Designing a nanobody against TfdS

The target was the HTH-type transcriptional regulator TfdS from Clostridium, possibly just one domain of it. The binder, a 121-residue nanobody, was docked on a site made of short helices and the loops and strands beside them.

Target sequence: MQIDKIIYFISVADNLNFTKVAQECHLAQPVISQQINSLGAEVGFQLFIRTSKSVVLTEAGKVFYEEVKNVVEGYKNAVRKAESVAFGFKGLITIGICGALKKFFCHKF

Starting nanobody: QVQLQESGGGVVGPGGSLRLACAFSGRSFSDYDMAWFRQTPGEERDFVAAITPDGDFPSYGDFVEGRFTITRDNAKNTVNLQMNFLKPEDTADYYCAAYDPDDDNDENIYWGQGTQVTVSS

The predicted pose of the binder on its target:
């Protein structure tokens, strides 16, 4: 399970709009839907009930949403702490690796 | 209104290449997200690739592993899928899809009729 699928799920839960999330992330809309469908298959339950006009969290989706927000914050904190240590020695940094990871996080906190 | 016509399917050996094309008929092609899906009988459609309206941001399903390239030509109202290093597991019906820019939740998707790709040893 990739952390970026969970971030997309949180973003859809916050916006209740798949197209808006795709636009904010500079992704084609099917990408967001595929990431959410893949996450639902991995966890074994539906996350949203949707029509062309509306989307709402399922009851399981509401619980998952509240719990995974803490997971994402923990992940961001871990990255911040590790970056503080790693980039204290700027002359040793190999280009691109940390930057590539950050490109997958379109949502800002 | 919106109609999609796929072409370019066929039979190839393992490691071969095919180029699929999708012709879009309708207004405002440059406003649509476009995608390719594939399907084997009795299974759900699998995401292959998608591309934003301006063509700047292609995305791919994990199984693609760098072998396919999606492009679009907004002057010709076409989307293409270049498929290289084809494997037997790539055998499927390939469908073009267009995502209505006014559909917030991708529930009204326009589909083509599909084009068959067969990879056999």
């Amino acid at each position: 399970m990739q952390i970026d699928k969970i971030i997309y799920f949180i973003s859809v839960a916050d916006n209740l709009n798949f197209t808006k999330v795709a636009q904010e992330c500079h992704l084609a809309q099917p990408v967001i839907s595929q990431q959410i469908n893949s996450l639902g298959a991995e966890v074994g339950f539906q996350l949203f009930i949707r029509t062309s006009k509306s989307v709402v969290l399922t009851e399981a989706g509401k619980v998952f949403y509240e719990e995974v927000k803490n997971v994402v914050e923990g992940y961001k904190n871990a990255v911040r702490k590790a970056e503080s240590v790693a980039f204290g020695f700027k002359g040793l940094i190999t280009i691109g690796i940390c930057g590539a990871l950050k490109k997958f996080f379109c949502h800002k906190f | 209104q919106v109609q999609l016509q796929e072409s370019g399917g066929g039979v190839v050996g393992p490691g071969g290449s095919l180029r699929l094309a999708c012709a879009f008929s309708g207004r405002s092609f440059s406003d649509y997200d476009m995608a390719w899906f594939r399907q084997t009988p009795g299974e759900e459609r699998d995401f292959v690739a998608a591309i934003t309206p301006d063509g700047d941001f292609p995305s791919y399903g994990d199984f693609v592993e760098g072998r396919f390239t999606i492009t679009r030509d907004n002057a010709k109202n076409t989307v293409n899928l270049q498929m290289n290093f084809l494997k037997p597991e790539d055998t499927a019906d390939y469908y073009c899809a267009a995502y209505d820019p006014d559909d917030d939740n991708d529930e009204n998707i326009y589909w083509g009729q599909g084009t068959q790709v067969t990879v056999s040893s």

Numbering runs sequentially along each chain, with no antibody scheme. Nothing was tested at the bench: all structures and changes in binding were computed.

At the start, the binder's CDR1, CDR2 and framework Phe47 lay along the target between His26 and Gln34. CDR3 touched that stretch too, and reached the target's Asn17 to Thr19 and Arg50 to Ser54. Each round mutated the best design so far, called the template, and was compared with it. Mutated residues are always the binder's.

1. Asp104 to Ser and Asn105 to Pro, both in CDR3, made a better predicted binder and were kept. Asn105 had hydrogen-bonded to the target backbone at Phe18, Thr51 and Ser54. Pro105 instead bonded to Phe18 backbone to backbone and rested against Lys53 and Ser54. Ser104 retained a backbone hydrogen bond with the target's Thr19, while the binder's Asp106 moved over to Arg50 and Val55. Proline may have stiffened the loop usefully, but neither mutation was tried alone.

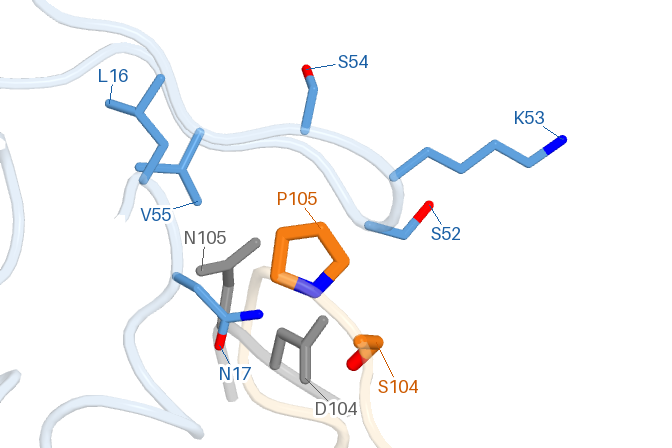
Asn105 to Pro and Asp104 to Ser near target Asn17, Lys53 and Ser54, with old side chains gray, new ones orange and target residues blue. Each close-up shows one of several predicted models, with close polar atoms joined by dashes; the text goes by what most predictions agree on, which may be fewer bonds.

2. Asp100 to Glu in CDR3 gave a better predicted binder, the next template. Both residues made a backbone hydrogen bond with the target's Gln29. The binder's Asp103 gained one with Asn17, so the longer side chain perhaps helped indirectly, by adjusting the loop.

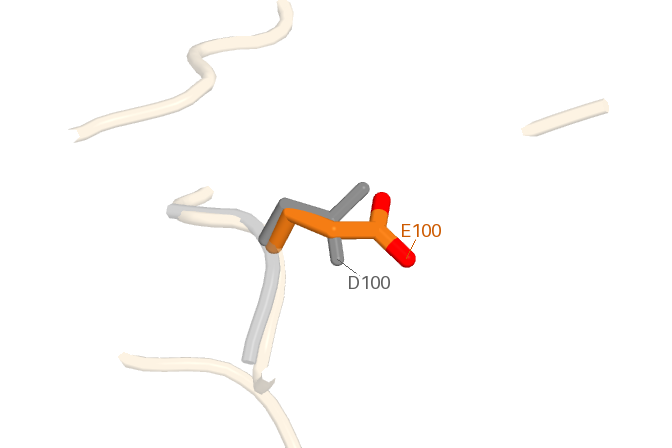
Asp100 to Glu, with no target residue near enough to draw.

3. With Tyr99 to His and Ser104 to Gly, the design was a far poorer predicted binder and was dropped. It could not be placed reliably. Tyr99 had covered the target's Gln29 and Pro30; histidine offers less surface for that, and glycine may have loosened the loop near Thr19.

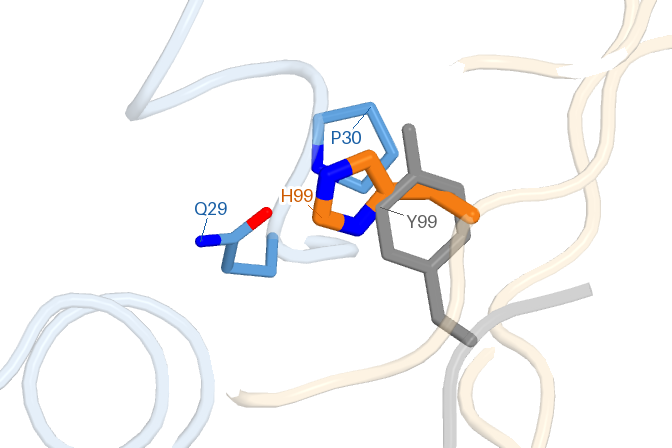
Tyr99 to His beside target Gln29 and Pro30.

4. Phe57 to Tyr in CDR2 and Asp106 to Gln left predicted binding about the same, so the template stood. Either ring lay against the target's His26. Gln106 replaced a salt bridge to the target's Arg50 with hydrogen bonds to that residue and to the backbone of Thr51 and Ser54, apparently an even trade.

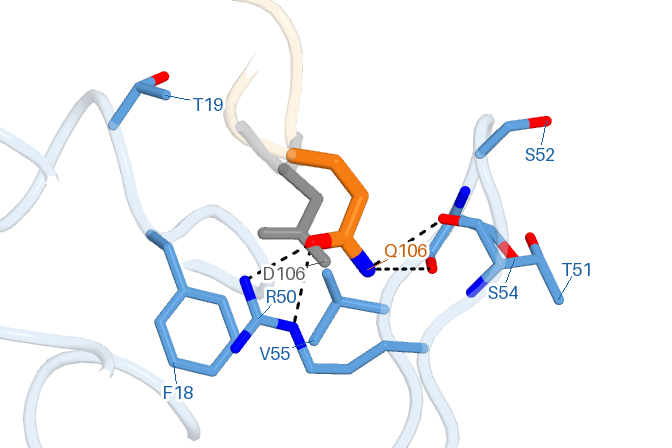
Asp106 to Gln among target Arg50, Thr51 and Ser54.

5. Phe57 to Tyr and Asp106 to Gln, now with Asp103 to Leu and Asn108 to Asp, produced a better predicted binder, and all were carried forward. Leu103 kept the backbone hydrogen bond with the target's Asn17, added one with Thr19 and nestled against Thr19 and Gln23. Asp108 had no lasting target contact. Since the first pair had been neutral, leucine's nonpolar contact was the likeliest cause, though it was never isolated.

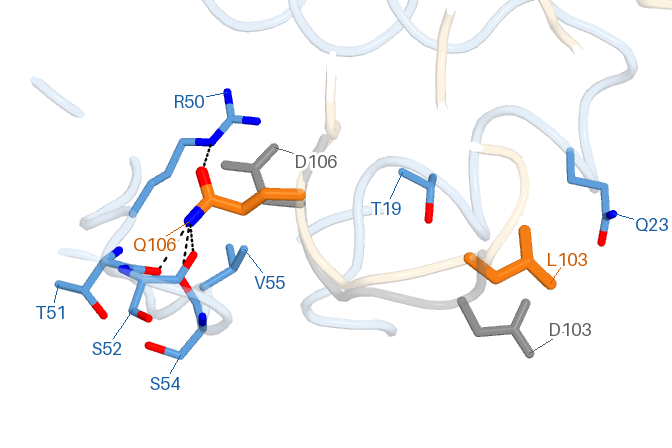
Asp106 to Gln and Asp103 to Leu, with target Thr19, Gln23 and Arg50.

6. Tyr57 to Ile, Ser104 to Glu, Gln106 to Glu and Glu107 to Asp yielded a much poorer predicted binder, which was discarded. No dependable binding position emerged. Glu107 had formed a salt bridge with the target's Arg50 and a hydrogen bond with Ser33, and the shorter aspartate might not span both. Added acids may also have repelled one another within CDR3.

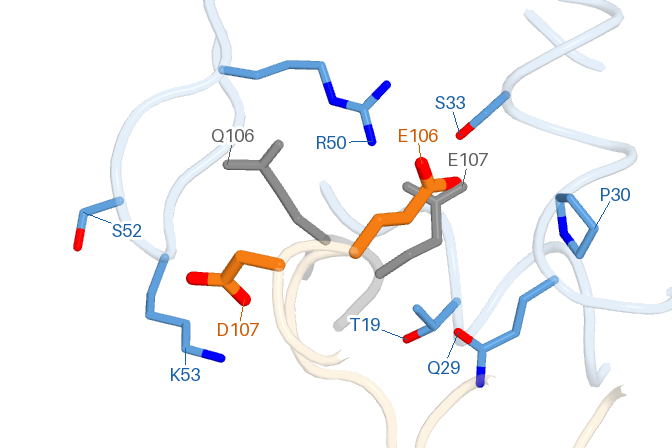
Gln106 to Glu and Glu107 to Asp, overlaid on the template's pose near target Ser33 and Arg50.

7. Asp33 to Glu in CDR1 and Thr52 to Trp in CDR2 also made a far poorer predicted binder and were not kept. Both original residues had touched the target's Ala28, with Asp33 bonding to the Gln29 backbone and Thr52 meeting Leu27. The variant's placement was uncertain, possibly because larger side chains crowded this close fit.

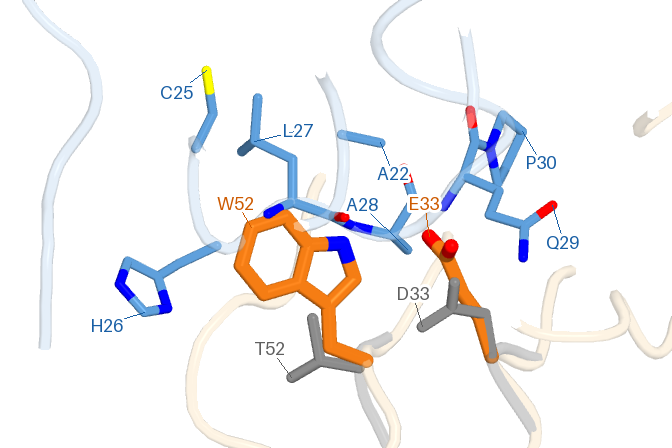
Thr52 to Trp and Asp33 to Glu, overlaid on the template's pose by target Leu27, Ala28 and Gln29.

8. After Ala35 to Thr in CDR1, Thr52 to Ile, Tyr99 to Asp and Ser104 to Trp, the predicted binder was much poorer, and the template stayed. No credible complex was found. Removing the ring from the target's Gln29 and Pro30 could have been responsible, as could extra bulk near Pro30, Ala28 or Thr19.

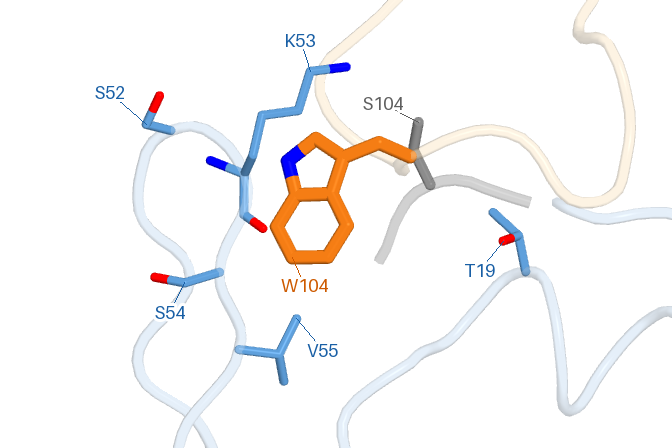
Ser104 to Trp, overlaid on the template's pose near target Thr19 and Lys53.

9. Pro105 to Tyr with Gln106 to Asp was rejected as a far poorer predicted binder. Tyr105 lay against the target's Lys53 to Val55 but lost the backbone bond with Phe18, and Asp106 touched Ser52 instead of Arg50. The binder's Phe47 and Ala50 also left Pro30. Earlier templates had accommodated Asp106, which suggested tyrosine was the greater problem.

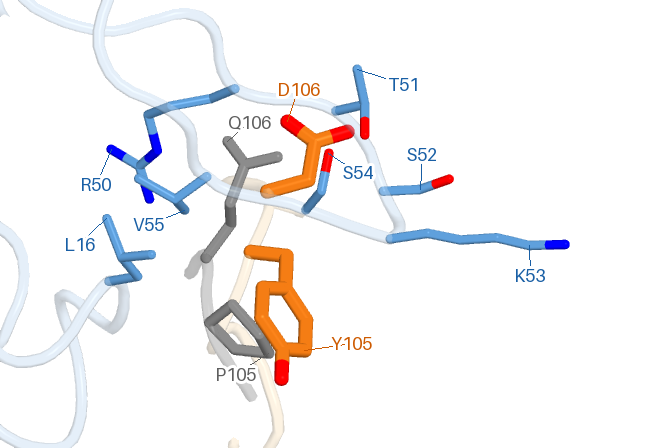
Pro105 to Tyr and Gln106 to Asp along target Arg50 to Val55.

10. Ser28 to Thr in CDR1 and Ile109 to Asn in CDR3 gave a better predicted binder, which became the template. Neither position held a steady target contact before or after, so the contacts offered no direct explanation. Elsewhere, the binder's Phe37 replaced Phe47 against the target's Pro30, Ser59 met Val31, and Glu107 met Gln29.

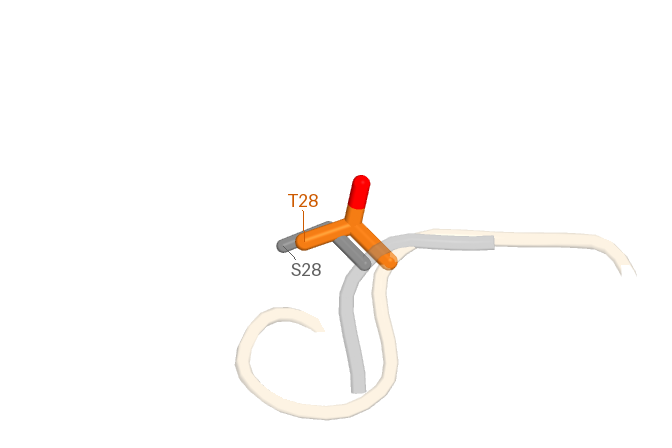
Ser28 to Thr, with no target residue close enough to show.

11. Ser104 to Leu and Glu107 to Leu resulted in a much poorer predicted binder and were set aside. Leu104 lost the backbone hydrogen bond with the target's Thr19. Leu107 still touched Arg50, but a hydrocarbon side chain could neither pair with its charge nor bond to Ser33. The whole binder shifted, plausibly from losing these anchors.

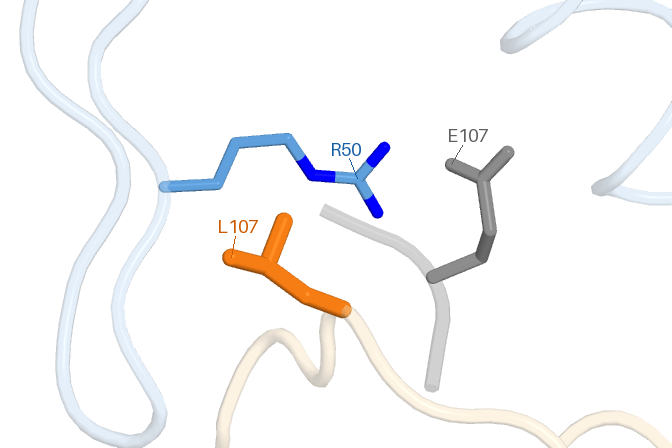
Glu107 to Leu at target Arg50, with the old binder overlaid on the new pose.

12. Asp102 to Thr and Pro105 to Asp made a far poorer predicted binder, leaving the template in place. Position 102 only grazed the target either way. Asp105 hydrogen-bonded to the target's Thr19 and Phe18 backbone and formed a salt bridge with Arg50. However, the binder's Gln106 lost its bond to Arg50, and Leu103 its bond with Thr19. The new polar contacts seemingly came at the expense of the loop's arrangement.

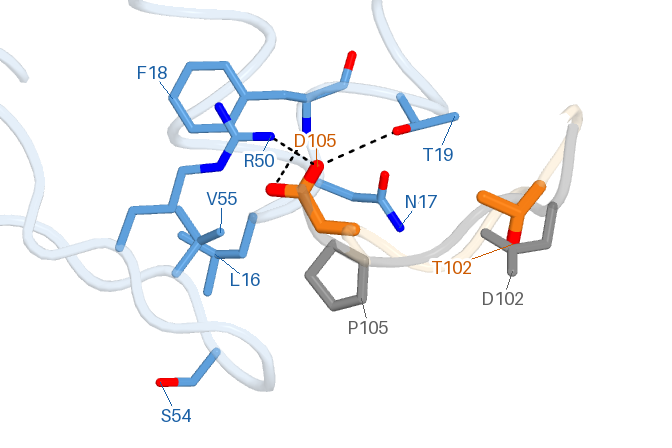
Pro105 to Asp and Asp102 to Thr, with target Phe18, Thr19 and Arg50.

13. Ile51 to Val in CDR2, Ser104 to Tyr, Gln106 to Arg and Glu107 to Lys were discarded after giving a much poorer predicted binder. It had no trustworthy placement. Ile51 had only brushed the target's Ala28, whereas Gln106 and Glu107 had both engaged Arg50. Positive charges there would probably repel that arginine, though bulk at 104 may have contributed.

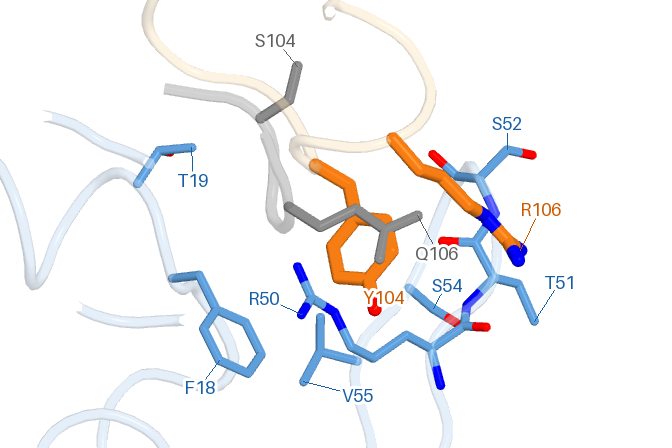
Gln106 to Arg and Ser104 to Tyr, overlaid on the template's pose near target Thr19 and Arg50.

14. Tyr57 back to Phe gave an essentially equal predicted binder, and tyrosine was retained. Both rings rested on the target's His26, so the hydroxyl appeared dispensable.

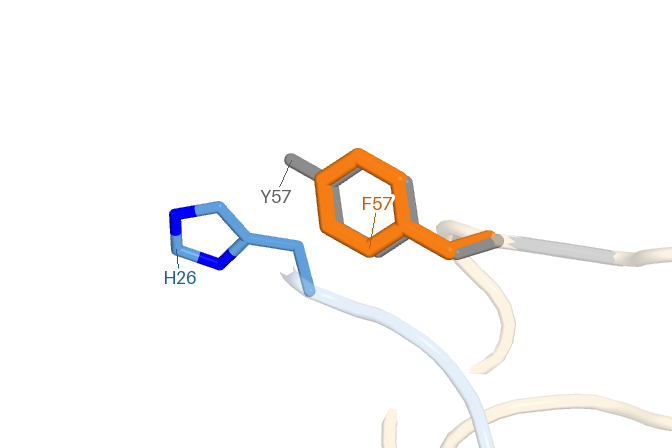
Tyr57 to Phe against target His26.

15. Pro101 to Ala in CDR3 was enough for a far poorer predicted binder and was not adopted. Either residue just skimmed the target's Gln29. Yet the binder's Leu103 lost its bond with Thr19 and its contact with Gln23, and Ala50 left Pro30. Proline's restricted backbone probably held the loop in shape.

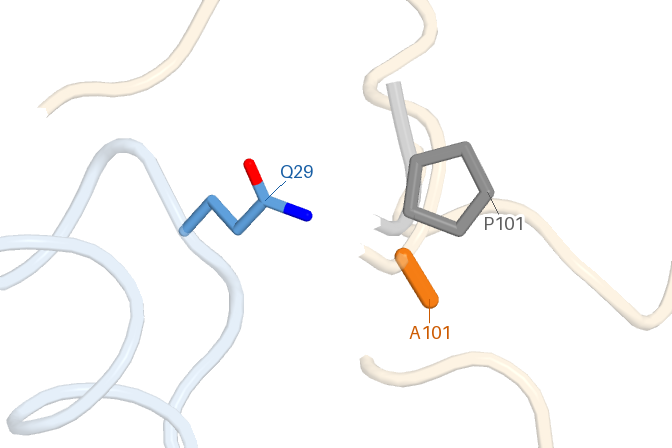
Pro101 to Ala near target Gln29.

16. Tyr57 to Ser and Gln106 to Tyr made neither a better nor a poorer predicted binder, so the template remained. Ser57 exchanged ring contact with the target's His26 for a hydrogen bond to its backbone. Tyr106 lost the hydrogen bond to Arg50 but lay against it and Val55, still bonding to the Thr51 backbone.

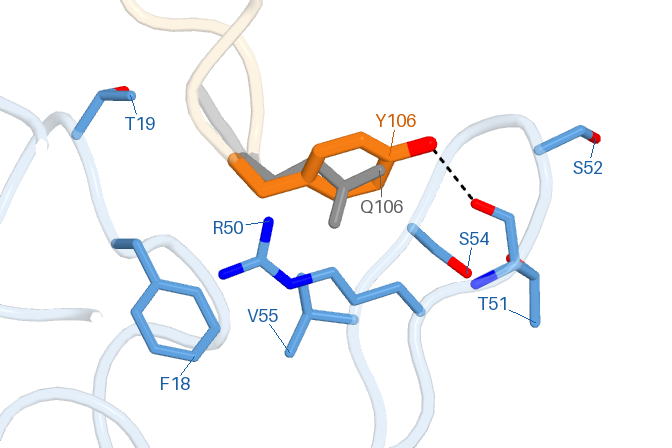
Gln106 to Tyr beside target Arg50, Thr51 and Val55.

The best design came from round 10 and carried the mutations of rounds 1, 2, 5 and 10. It was a far better predicted binder than the starting nanobody, with a confidently modelled interface.

Final nanobody: QVQLQESGGGVVGPGGSLRLACAFSGRTFSDYDMAWFRQTPGEERDFVAAITPDGDYPSYGDFVEGRFTITRDNAKNTVNLQMNFLKPEDTADYYCAAYEPDLSPQEDNYWGQGTQVTVSS

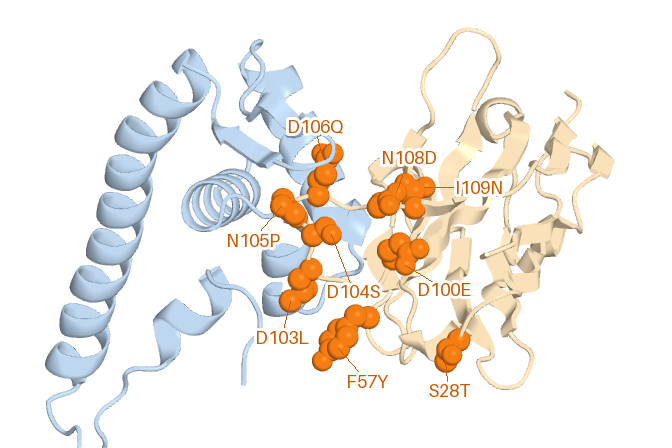
The final complex, target pale blue and binder pale orange, with side chains that differ from the start as orange spheres.

For this target, the predictions favored a well-shaped CDR3 bonding through its backbone along the target's Asn17 to Thr19. That meant prolines at binder positions 101 and 105, a small serine at 104 and nonpolar leucine at 103, with glutamate preferred to aspartate at 100. The target's Arg50 and Ser33 were best served by the binder's long, acidic Glu107. The binder's Tyr99 covered the target's Gln29 and Pro30, and its compact Asp33 and Thr52 fitted against Ala28. Binder positions 57 and 106 were more permissive, accepting Phe, Tyr or Ser and Asp, Gln or Tyr respectively.

The predictions argued against replacing either proline, losing the ring at 99, enlarging 33 or 52, putting glycine or bulk at 104, shortening or neutralizing 107, and facing the target's Arg50 with positive charge. Of these warnings, only the one for Pro101 rested on a single mutation; the others were inferred from combinations.